Mutational analysis of a minibinder against an NlpC/P60 domain-containing protein

The target is an NlpC/P60 domain-containing protein from Actinomycetota.

Target sequence: MSEVRKRIVAAARWGIRNEPRIHYAQVRPFPLTRELPLTTDCSGFATLCYFLAGAPDPNGLGYDGHGWTGTLLEEMENVDRRAVLRGDVVVWGEYPGHHCAIVLEPGEDPLLASHGQERGPIEIRFSIESRYQPAEVTWLSSLP

Starting binder sequence: SAEEEYQRLKAEAELHIYRARQLLKKARRDISYLAGALEEAREIAELLRQMLEIAIETGNREQAEEVGRMAARLRRVLEEAERIYRRAQ

Predicted complex (target, then binder):
């Protein structure tokens, strides 16, 4: 497994550990910083995790803070559900999408880091999150 | 209104950017998709031109900057299309 993927997961778990200090709002440009407290949305949090990991911008925008689920769907490669690896991204909804999360652990029912309106980033199984996001699902990767 | 028209054009341009990018992903394996990607790119360019016209007419700096960011996304579409074309030569 690539070191970058490990760092993305580590950043996501840092977010989960700091959930009370990471607030939800659709702010653009979204913050690209480890400083807390911060406010961001689902795709802003996912992009922040990639930024902190030293990965290329999954939106393909040079980390300008204006990415969103639409630009994730534009830039990243669709991968088969069974080829999903940690650090990959799931998006609910046909283009332009309406929610996304980072894969922490792949498998039959992947474990996700999901930042939503109810509270800061949480650890949640794909099957459970999908009950709240009854929509078409796209699995995305921008890493080997 | 000008704002409503801008937002309509923007939503349409974003859809065309997405379609272009999907066609380019396919074109890497099958160059017959390249023509469709270039057709989408032409639509994006025209929509961005109209959006920029509105932003200028209304003096809306934020919209003009947004058009610039979208133009950069179009440029990347065209650069990828060129790489695919050159590889096929």
């Amino acid at each position: 497994m690539s070191e970058v993927r490990k760092r993305i997961v580590a950043a996501a778990r840092w977010g989960i550990r700091n959930e009370p200090r990471i607030h939800y709002a659709q702010v653009r440009p979204f913050p690209l910083t480890r400083e807390l407290p911060l406010t961001t949305d689902c795709s802003g949090f996912a992009t922040l995790c990639y930024f902190l990991a030293g990965a290329p911008d999954p939106n393909g925008l040079g980390y300008d803070g204006h990415g969103w689920t639409g630009t994730l769907l534009e830039e990243m490669e669709n991968v088969d559900r069974r080829a999903v690896l940690r650090g990959d991204v799931v998006v609910w909804g046909e283009y332009p999408g309406h929610h996304c999360a980072i894969v922490l652990e792949p498998g039959e029912d992947p474990l996700l880091a999901s930042h939503g309106q109810e509270r800061g980033p949480i650890e949640i199984r794909f099957s459970i999150e999908s009950r709240y996001q009854p929509a078409e699902v796209t699995w995305l990767s921008s890493l080997p | 209104s000008a704002e409503e028209e801008y937002q309509r054009l923007k939503a349409e341009a974003e859809l065309h950017i997405y379609r272009a990018r999907q066609l380019l992903k396919k074109a890497r394996r099958d160059i017959s998709y390249l023509a469709g990607a270039l057709e989408e790119a032409r639509e994006i360019a025209e929509l961005l031109r109209q959006m920029l016209e509105i932003a200028i007419e209304t003096g809306n700096r934020e919209q003009a900057e947004e058009v610039g960011r979208m133009a950069a996304r179009l440029r990347r579409v065209l650069e990828e299309a060129e790489r695919i074309y050159r590889r096929a030569q």

All structures and binding effects described here are predictions from modelled interfaces, not measurements.

(1) Relative to the starting binder, which is the initial parent sequence, E46→Q is predicted to leave complex formation unaffected. Neither glutamate nor its neutral amide makes steady contact with the target from this position in the binder's helix 2. The parent sequence is kept.

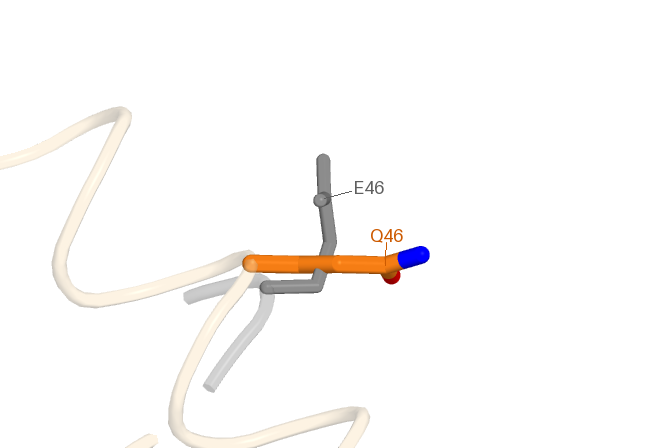
E46→Q, with no target residue near enough to draw; close-ups show the old side chain in gray, the new one in orange and target residues in blue. Here and below, any dashes link polar atoms that lie close in one sampled model; a bond that most other predictions lack is treated as absent in the text.

(2) The R61→Q mutant, modelled with the target, is seemingly no different as a binder from the parent sequence. This helix 3 position makes no lasting target contact before or after, which probably explains why its charge is dispensable. The mutation is not adopted.

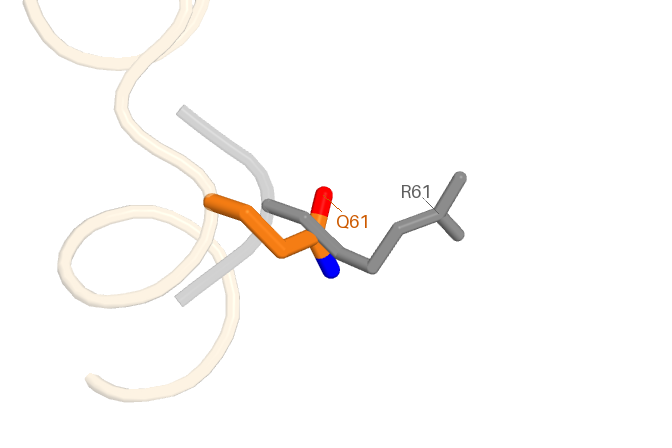
R61→Q, with no target residue within drawing range.

(3) For R69→K, we would expect much weaker binding than the parent sequence's. In helix 3, R69 lies against target H66, a contact lysine fails to hold. Binder E14, R73 and R76 also lose their packing with target W68, L61 and G60, respectively, although binder R21 gains a salt bridge to target E74. Arginine's flat guanidinium group may suit the histidine ring and steady the neighboring contacts, so it stays.

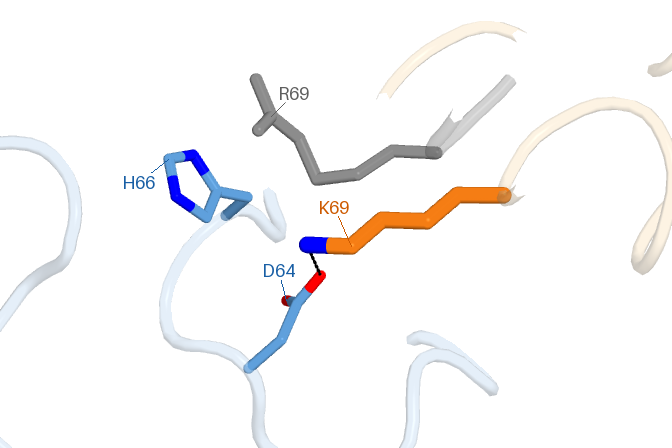
R69→K beside target D64 and H66.

(4) Carrying I17→N, the binder is predicted to be greatly impaired, and the mutation is dropped. The helix 1 isoleucine only grazes target E74, whereas asparagine forms a hydrogen bond to it. The contacts do not explain the decline, though burying a polar amide, or placing it in a helix, can cost more than a hydrogen bond returns.

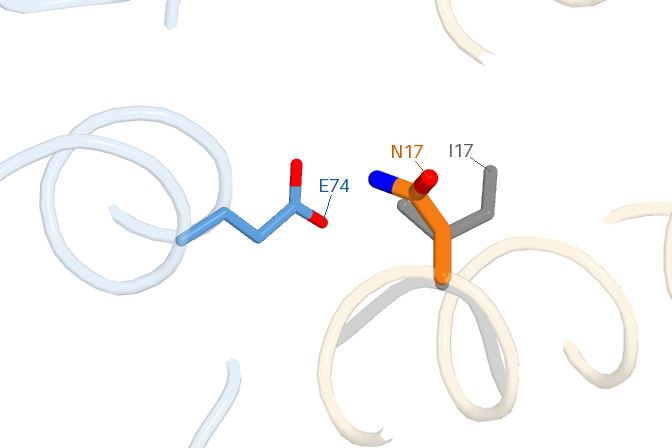
I17→N beside target E74.

(5) Judged against the parent sequence, the R76→K mutant has a firmer modelled hold on the target. Lysine in helix 3 preserves arginine's hydrogen bond to the backbone of target G60 and its salt bridge to target E75, giving up the packing against G60. Binder R21 also gains a salt bridge to target E74. The smaller cationic tip may fit better between the target's loop and helix, and this mutant becomes the parent sequence.

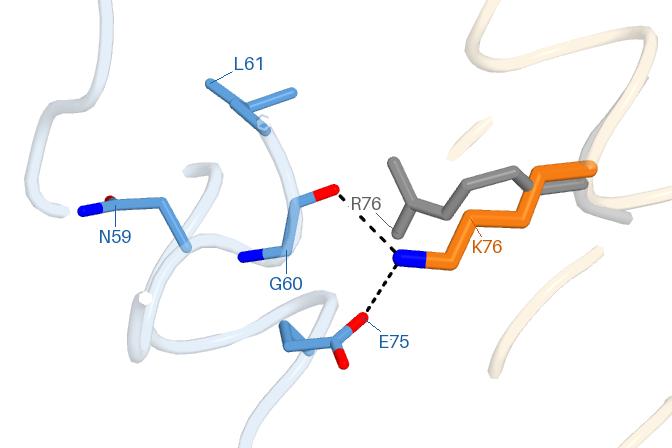
R76→K with target N59, G60, L61 and E75.

(6) In the presence of E57→A, predicted binding appears unaffected. Neither residue engages the target steadily from this site in the binder's helix 2, so trimming the acidic side chain probably matters little to the interface. The parent sequence is unchanged.

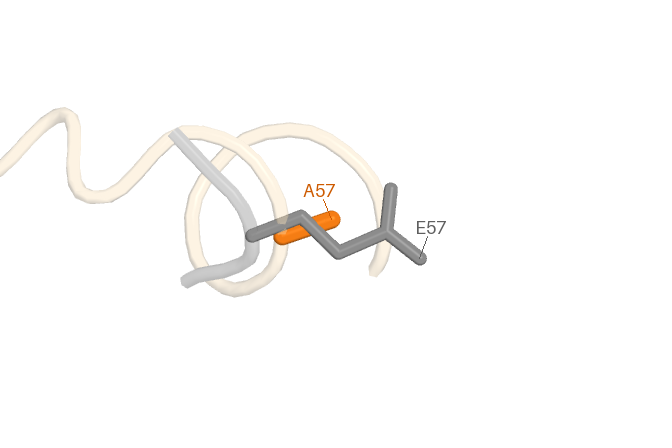
E57→A, with no target residue close enough to appear.

(7) Relative to the parent sequence, R21→K seems to disfavor complex formation in the model. Like arginine, the helix 1 lysine rests against target E74 and forms salt bridges with E74 and E75, but binder K76 loses its bridge to E75. Arginine spreads its charge over a broader group, which may organize this acidic patch better, and it is retained.

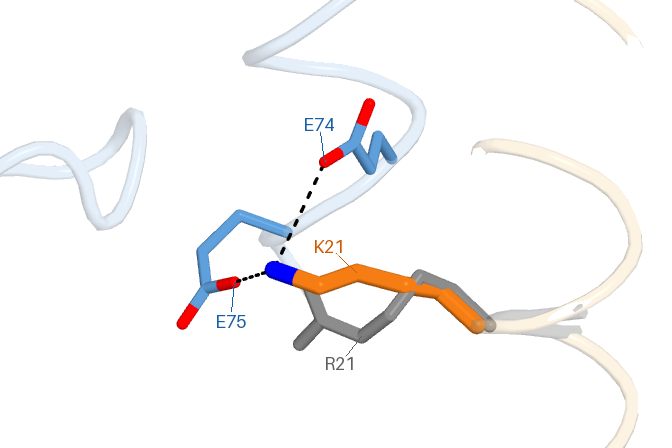
R21→K with target E74 and E75.

(8) The R73→K mutant is predicted to be a far weaker binder and is set aside. In the parent sequence, R73 extends from helix 3 to lie against target L61 and form a salt bridge with target E74. The mutant cannot be placed reliably on the target, so its contacts are uncertain, but positive charge alone appears insufficient here.

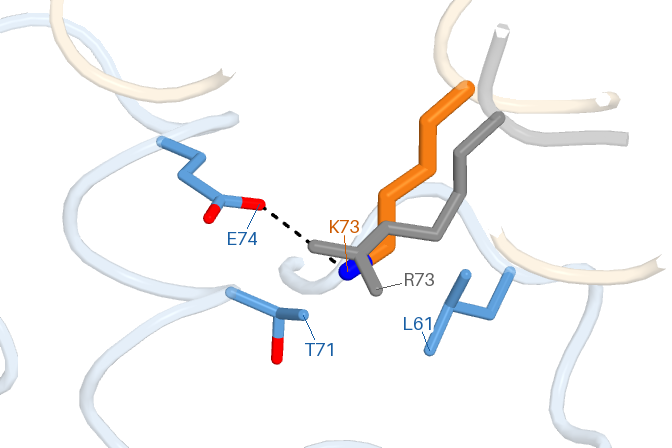
R73→K with target L61, T71 and E74.

(9) For K25→I, we would expect weaker binding than the parent sequence's. The helix 1 lysine donates hydrogen bonds to the backbone of target E74 and M76, where a target helix ends, and lies alongside target E77. Isoleucine, shorter and without a side-chain donor, keeps no stable contact, and binder R28 loses its salt bridge to E77. The site probably needs a long donor, and K25 remains.

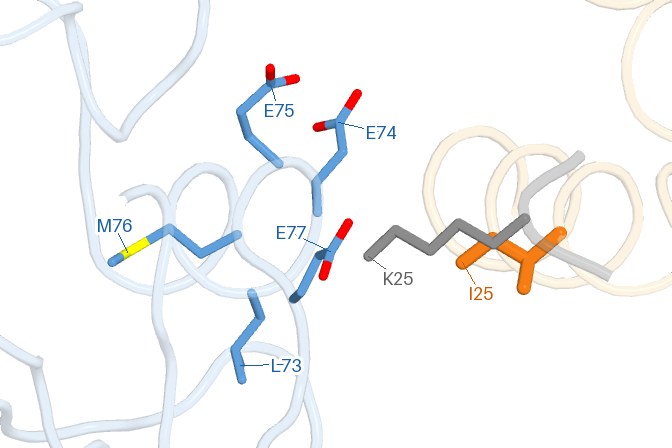
K25→I with target L73, E74, E75, M76 and E77.

(10) Carrying R21→G, the binder is impaired in predicted binding. Without a side chain, this helix 1 position loses its packing against target E74 and its salt bridges to E74 and E75. Binder K25 gains a hydrogen bond to the backbone of target L73, and binder E14 no longer sits near the like charge of E74, but these changes apparently do not compensate. Arginine is kept over both glycine and lysine.

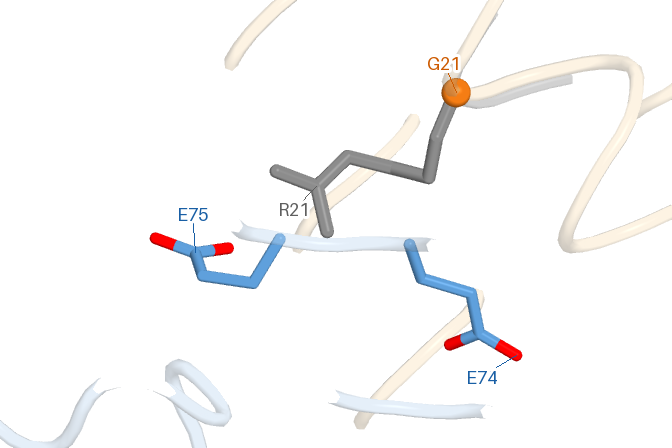
R21→G with target E74 and E75.

(11) Judged against the parent sequence, the R73→H mutant's modelled hold is much looser. Histidine still meets target L61 but offers target E74 a hydrogen bond in place of a salt bridge, and binder R21 loses its bridge to E74 too. Binder E14 shifts from E74 toward target Y95, and binder K25 bonds to the backbone of target L73. A shorter, largely neutral ring seems a poor partner for the glutamate, and it is not adopted.

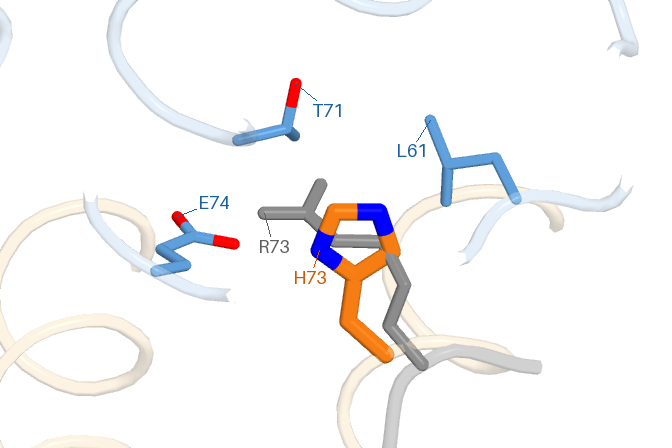
R73→H with target L61, T71 and E74.

(12) In the presence of L74→Y, predicted binding appears enhanced. Neither residue makes steady target contact from this helix 3 position. Elsewhere, binder I17 settles against target E74, binder K25 gains a hydrogen bond to the backbone of target L73, and binder E14 is no longer close to E74's negative charge. The effect is presumably indirect, perhaps through the packing of the binder's own helices. Y74 joins K76 in the parent sequence.

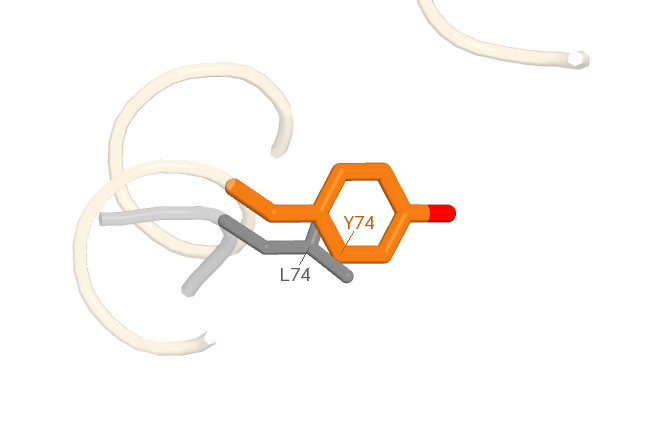
L74→Y, with no target residue near enough to show.

(13) Relative to the new parent sequence, R73→M is predicted to disfavor complex formation strongly, and is discarded. Methionine preserves the contact with target L61 but cannot form a salt bridge to target E74, and binder I17 also loses its packing there. Together with the lysine and histidine mutants, this suggests that the position needs arginine's combination of reach, charge and hydrogen-bond geometry.

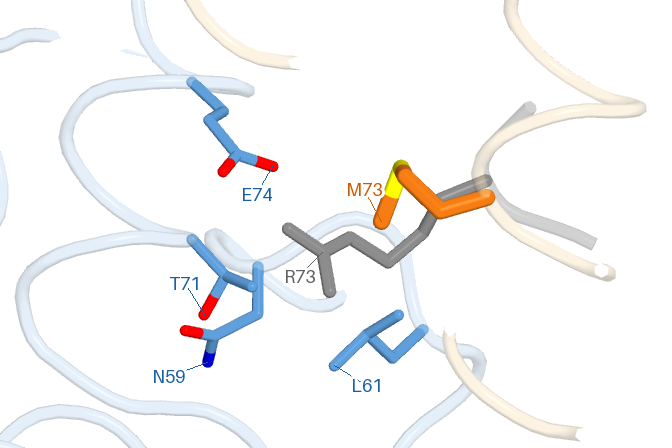
R73→M with target N59, L61, T71 and E74.

(14) The E14→L mutant, modelled with the target, is seemingly a weaker binder than the parent sequence. In helix 1, E14 lies against target W68 and makes a backbone hydrogen bond with target Y95. Leucine contacts both aromatic residues but loses that bond, while binder I17 slips from target E74. Added hydrophobic contact apparently cannot replace the polar link, and the mutation is not kept.

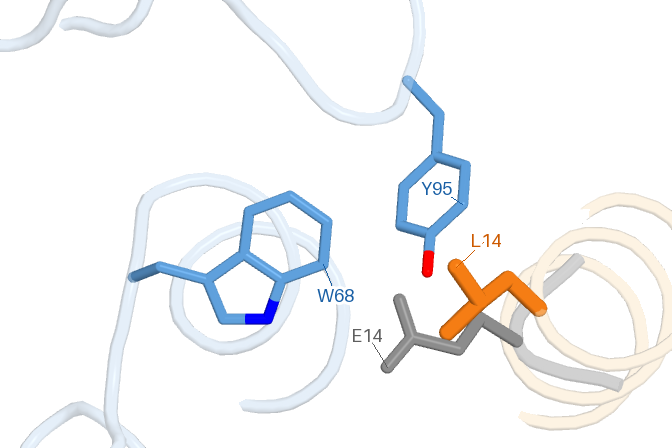
E14→L with target W68 and Y95.

(15) For Y18→M, we would expect far weaker binding than the parent sequence's. The helix 1 tyrosine spans target L73, E74 and Y95, whereas methionine misses L73. Binder L15 and I17 lose their packing with Y95 and E74, respectively, and binder E14 gains a hydrogen bond to Y95 but nears the like charge of E74. A broad, rigid ring probably fills this surface better than a flexible chain, so Y18 stays.

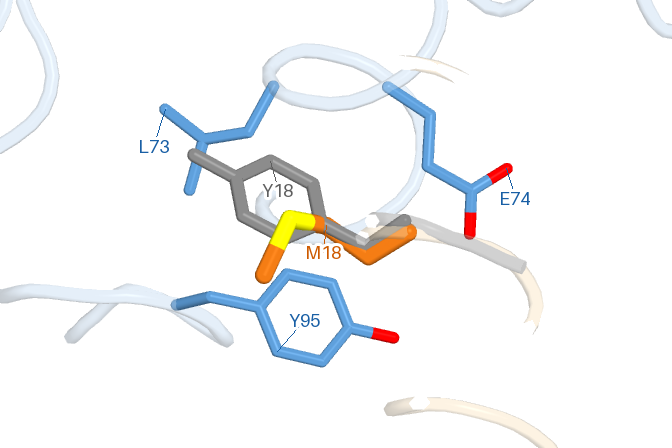
Y18→M with target L73, E74 and Y95.

(16) Carrying L15→M, the binder is essentially unchanged in predicted binding. Both side chains reach from helix 1 to rest against target Y95, suggesting that this contact accepts nonpolar residues of similar size. The parent sequence keeps leucine.

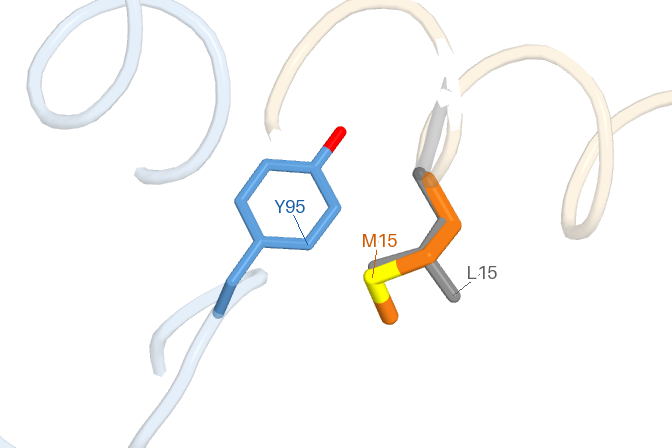
L15→M beside target Y95.

(17) Judged against the parent sequence, the E14→D mutant has a firmer predicted hold. Aspartate retains the backbone hydrogen bond with target Y95 that leucine lost, while giving up the contact with target W68; binder I17 also ceases to pack against target E74. These contacts do not explain the gain, though a shorter acid may be easier to accommodate near the target's negative charge. D14 enters the parent sequence.

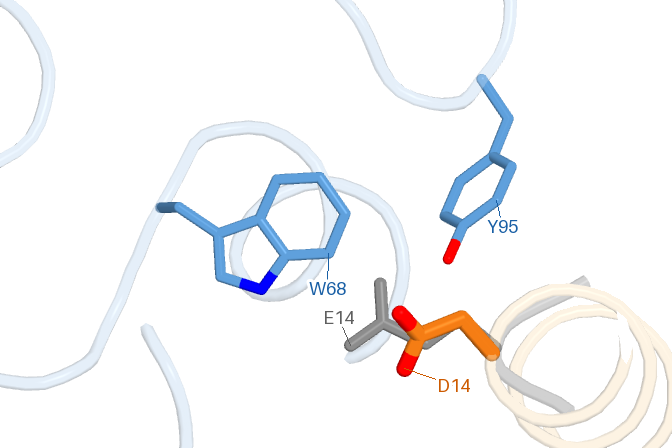
E14→D with target W68 and Y95.

(18) In the presence of K76→D, predicted binding appears diminished. Aspartate loses lysine's hydrogen bond to the backbone of target G60 and its salt bridge to target E75. Binder Q22 also loses its bond to the backbone of target L73, and binder R73 its contact with target T71. A short acid probably cannot serve partners that call for a donor and a positive charge, both of which lysine and arginine supply. K76 is retained.

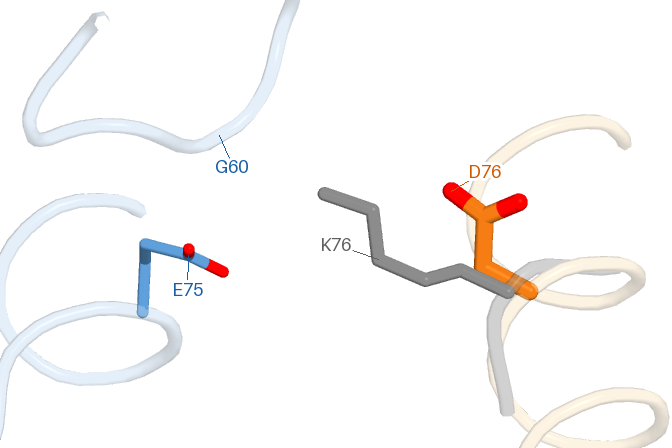
K76→D with target G60 and E75.

(19) Relative to the parent sequence, I17→Y is predicted to disfavor complex formation severely, and is not adopted. Tyrosine presses against target E74, which isoleucine hardly reaches. However, binder R21 and K76 lose their salt bridges to target E74 and E75, respectively, binder R73 leaves target T71, and binder D14 approaches E74's like charge. As with asparagine, closer contact brings no benefit, perhaps because a polar or bulky neighbor disturbs this charged cluster.

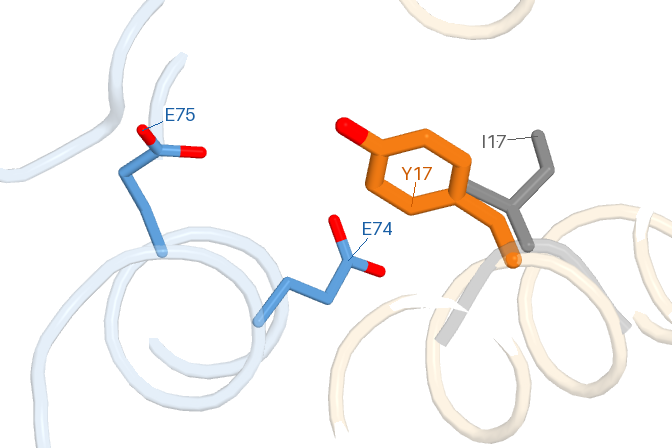
I17→Y with target E74 and E75.

The best design overall is E14→D/L74→Y/R76→K, which has a confidently modelled interface and is predicted to bind far better than the starting binder.

Final binder sequence: SAEEEYQRLKAEADLHIYRARQLLKKARRDISYLAGALEEAREIAELLRQMLEIAIETGNREQAEEVGRMAARYRKVLEEAERIYRRAQ

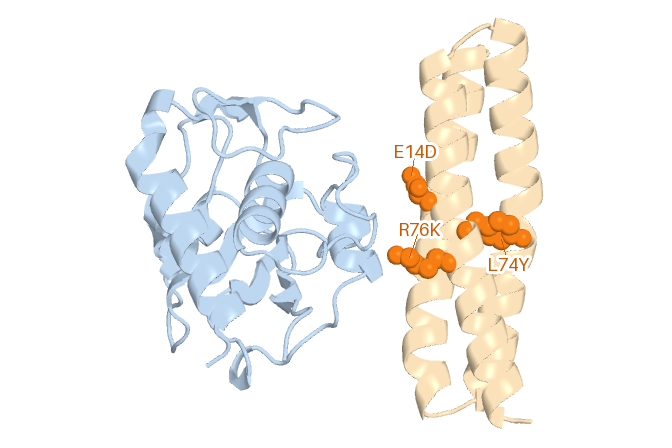
The final complex, with the target in pale blue, the binder in pale orange and the side chains changed by E14→D/L74→Y/R76→K as orange spheres.

The predictions favor a binder that surrounds target E74 and E75 with positive side chains from helices 1 and 3: arginine at 21 and 73, and lysine at 76. Arginine is also preferred at 69, against target H66, and lysine at 25, beside the exposed backbone where the target helix ends. Binder Q22 and R28 add links to target L73 and E77, although neither was varied. Around target Y95, the models favor tyrosine at binder position 18, leucine or methionine at 15, and aspartate at 14. Tyrosine at binder position 74 seems to help indirectly, while the changes tried at 46, 57 and 61 make little difference.

The predictions argue against treating lysine and arginine as interchangeable, removing the positive charges that face the acidic patch, or placing a nonpolar residue at binder position 14 or 25. They also favor leaving isoleucine at 17, where added contact with target E74 accompanies much weaker modelled binding.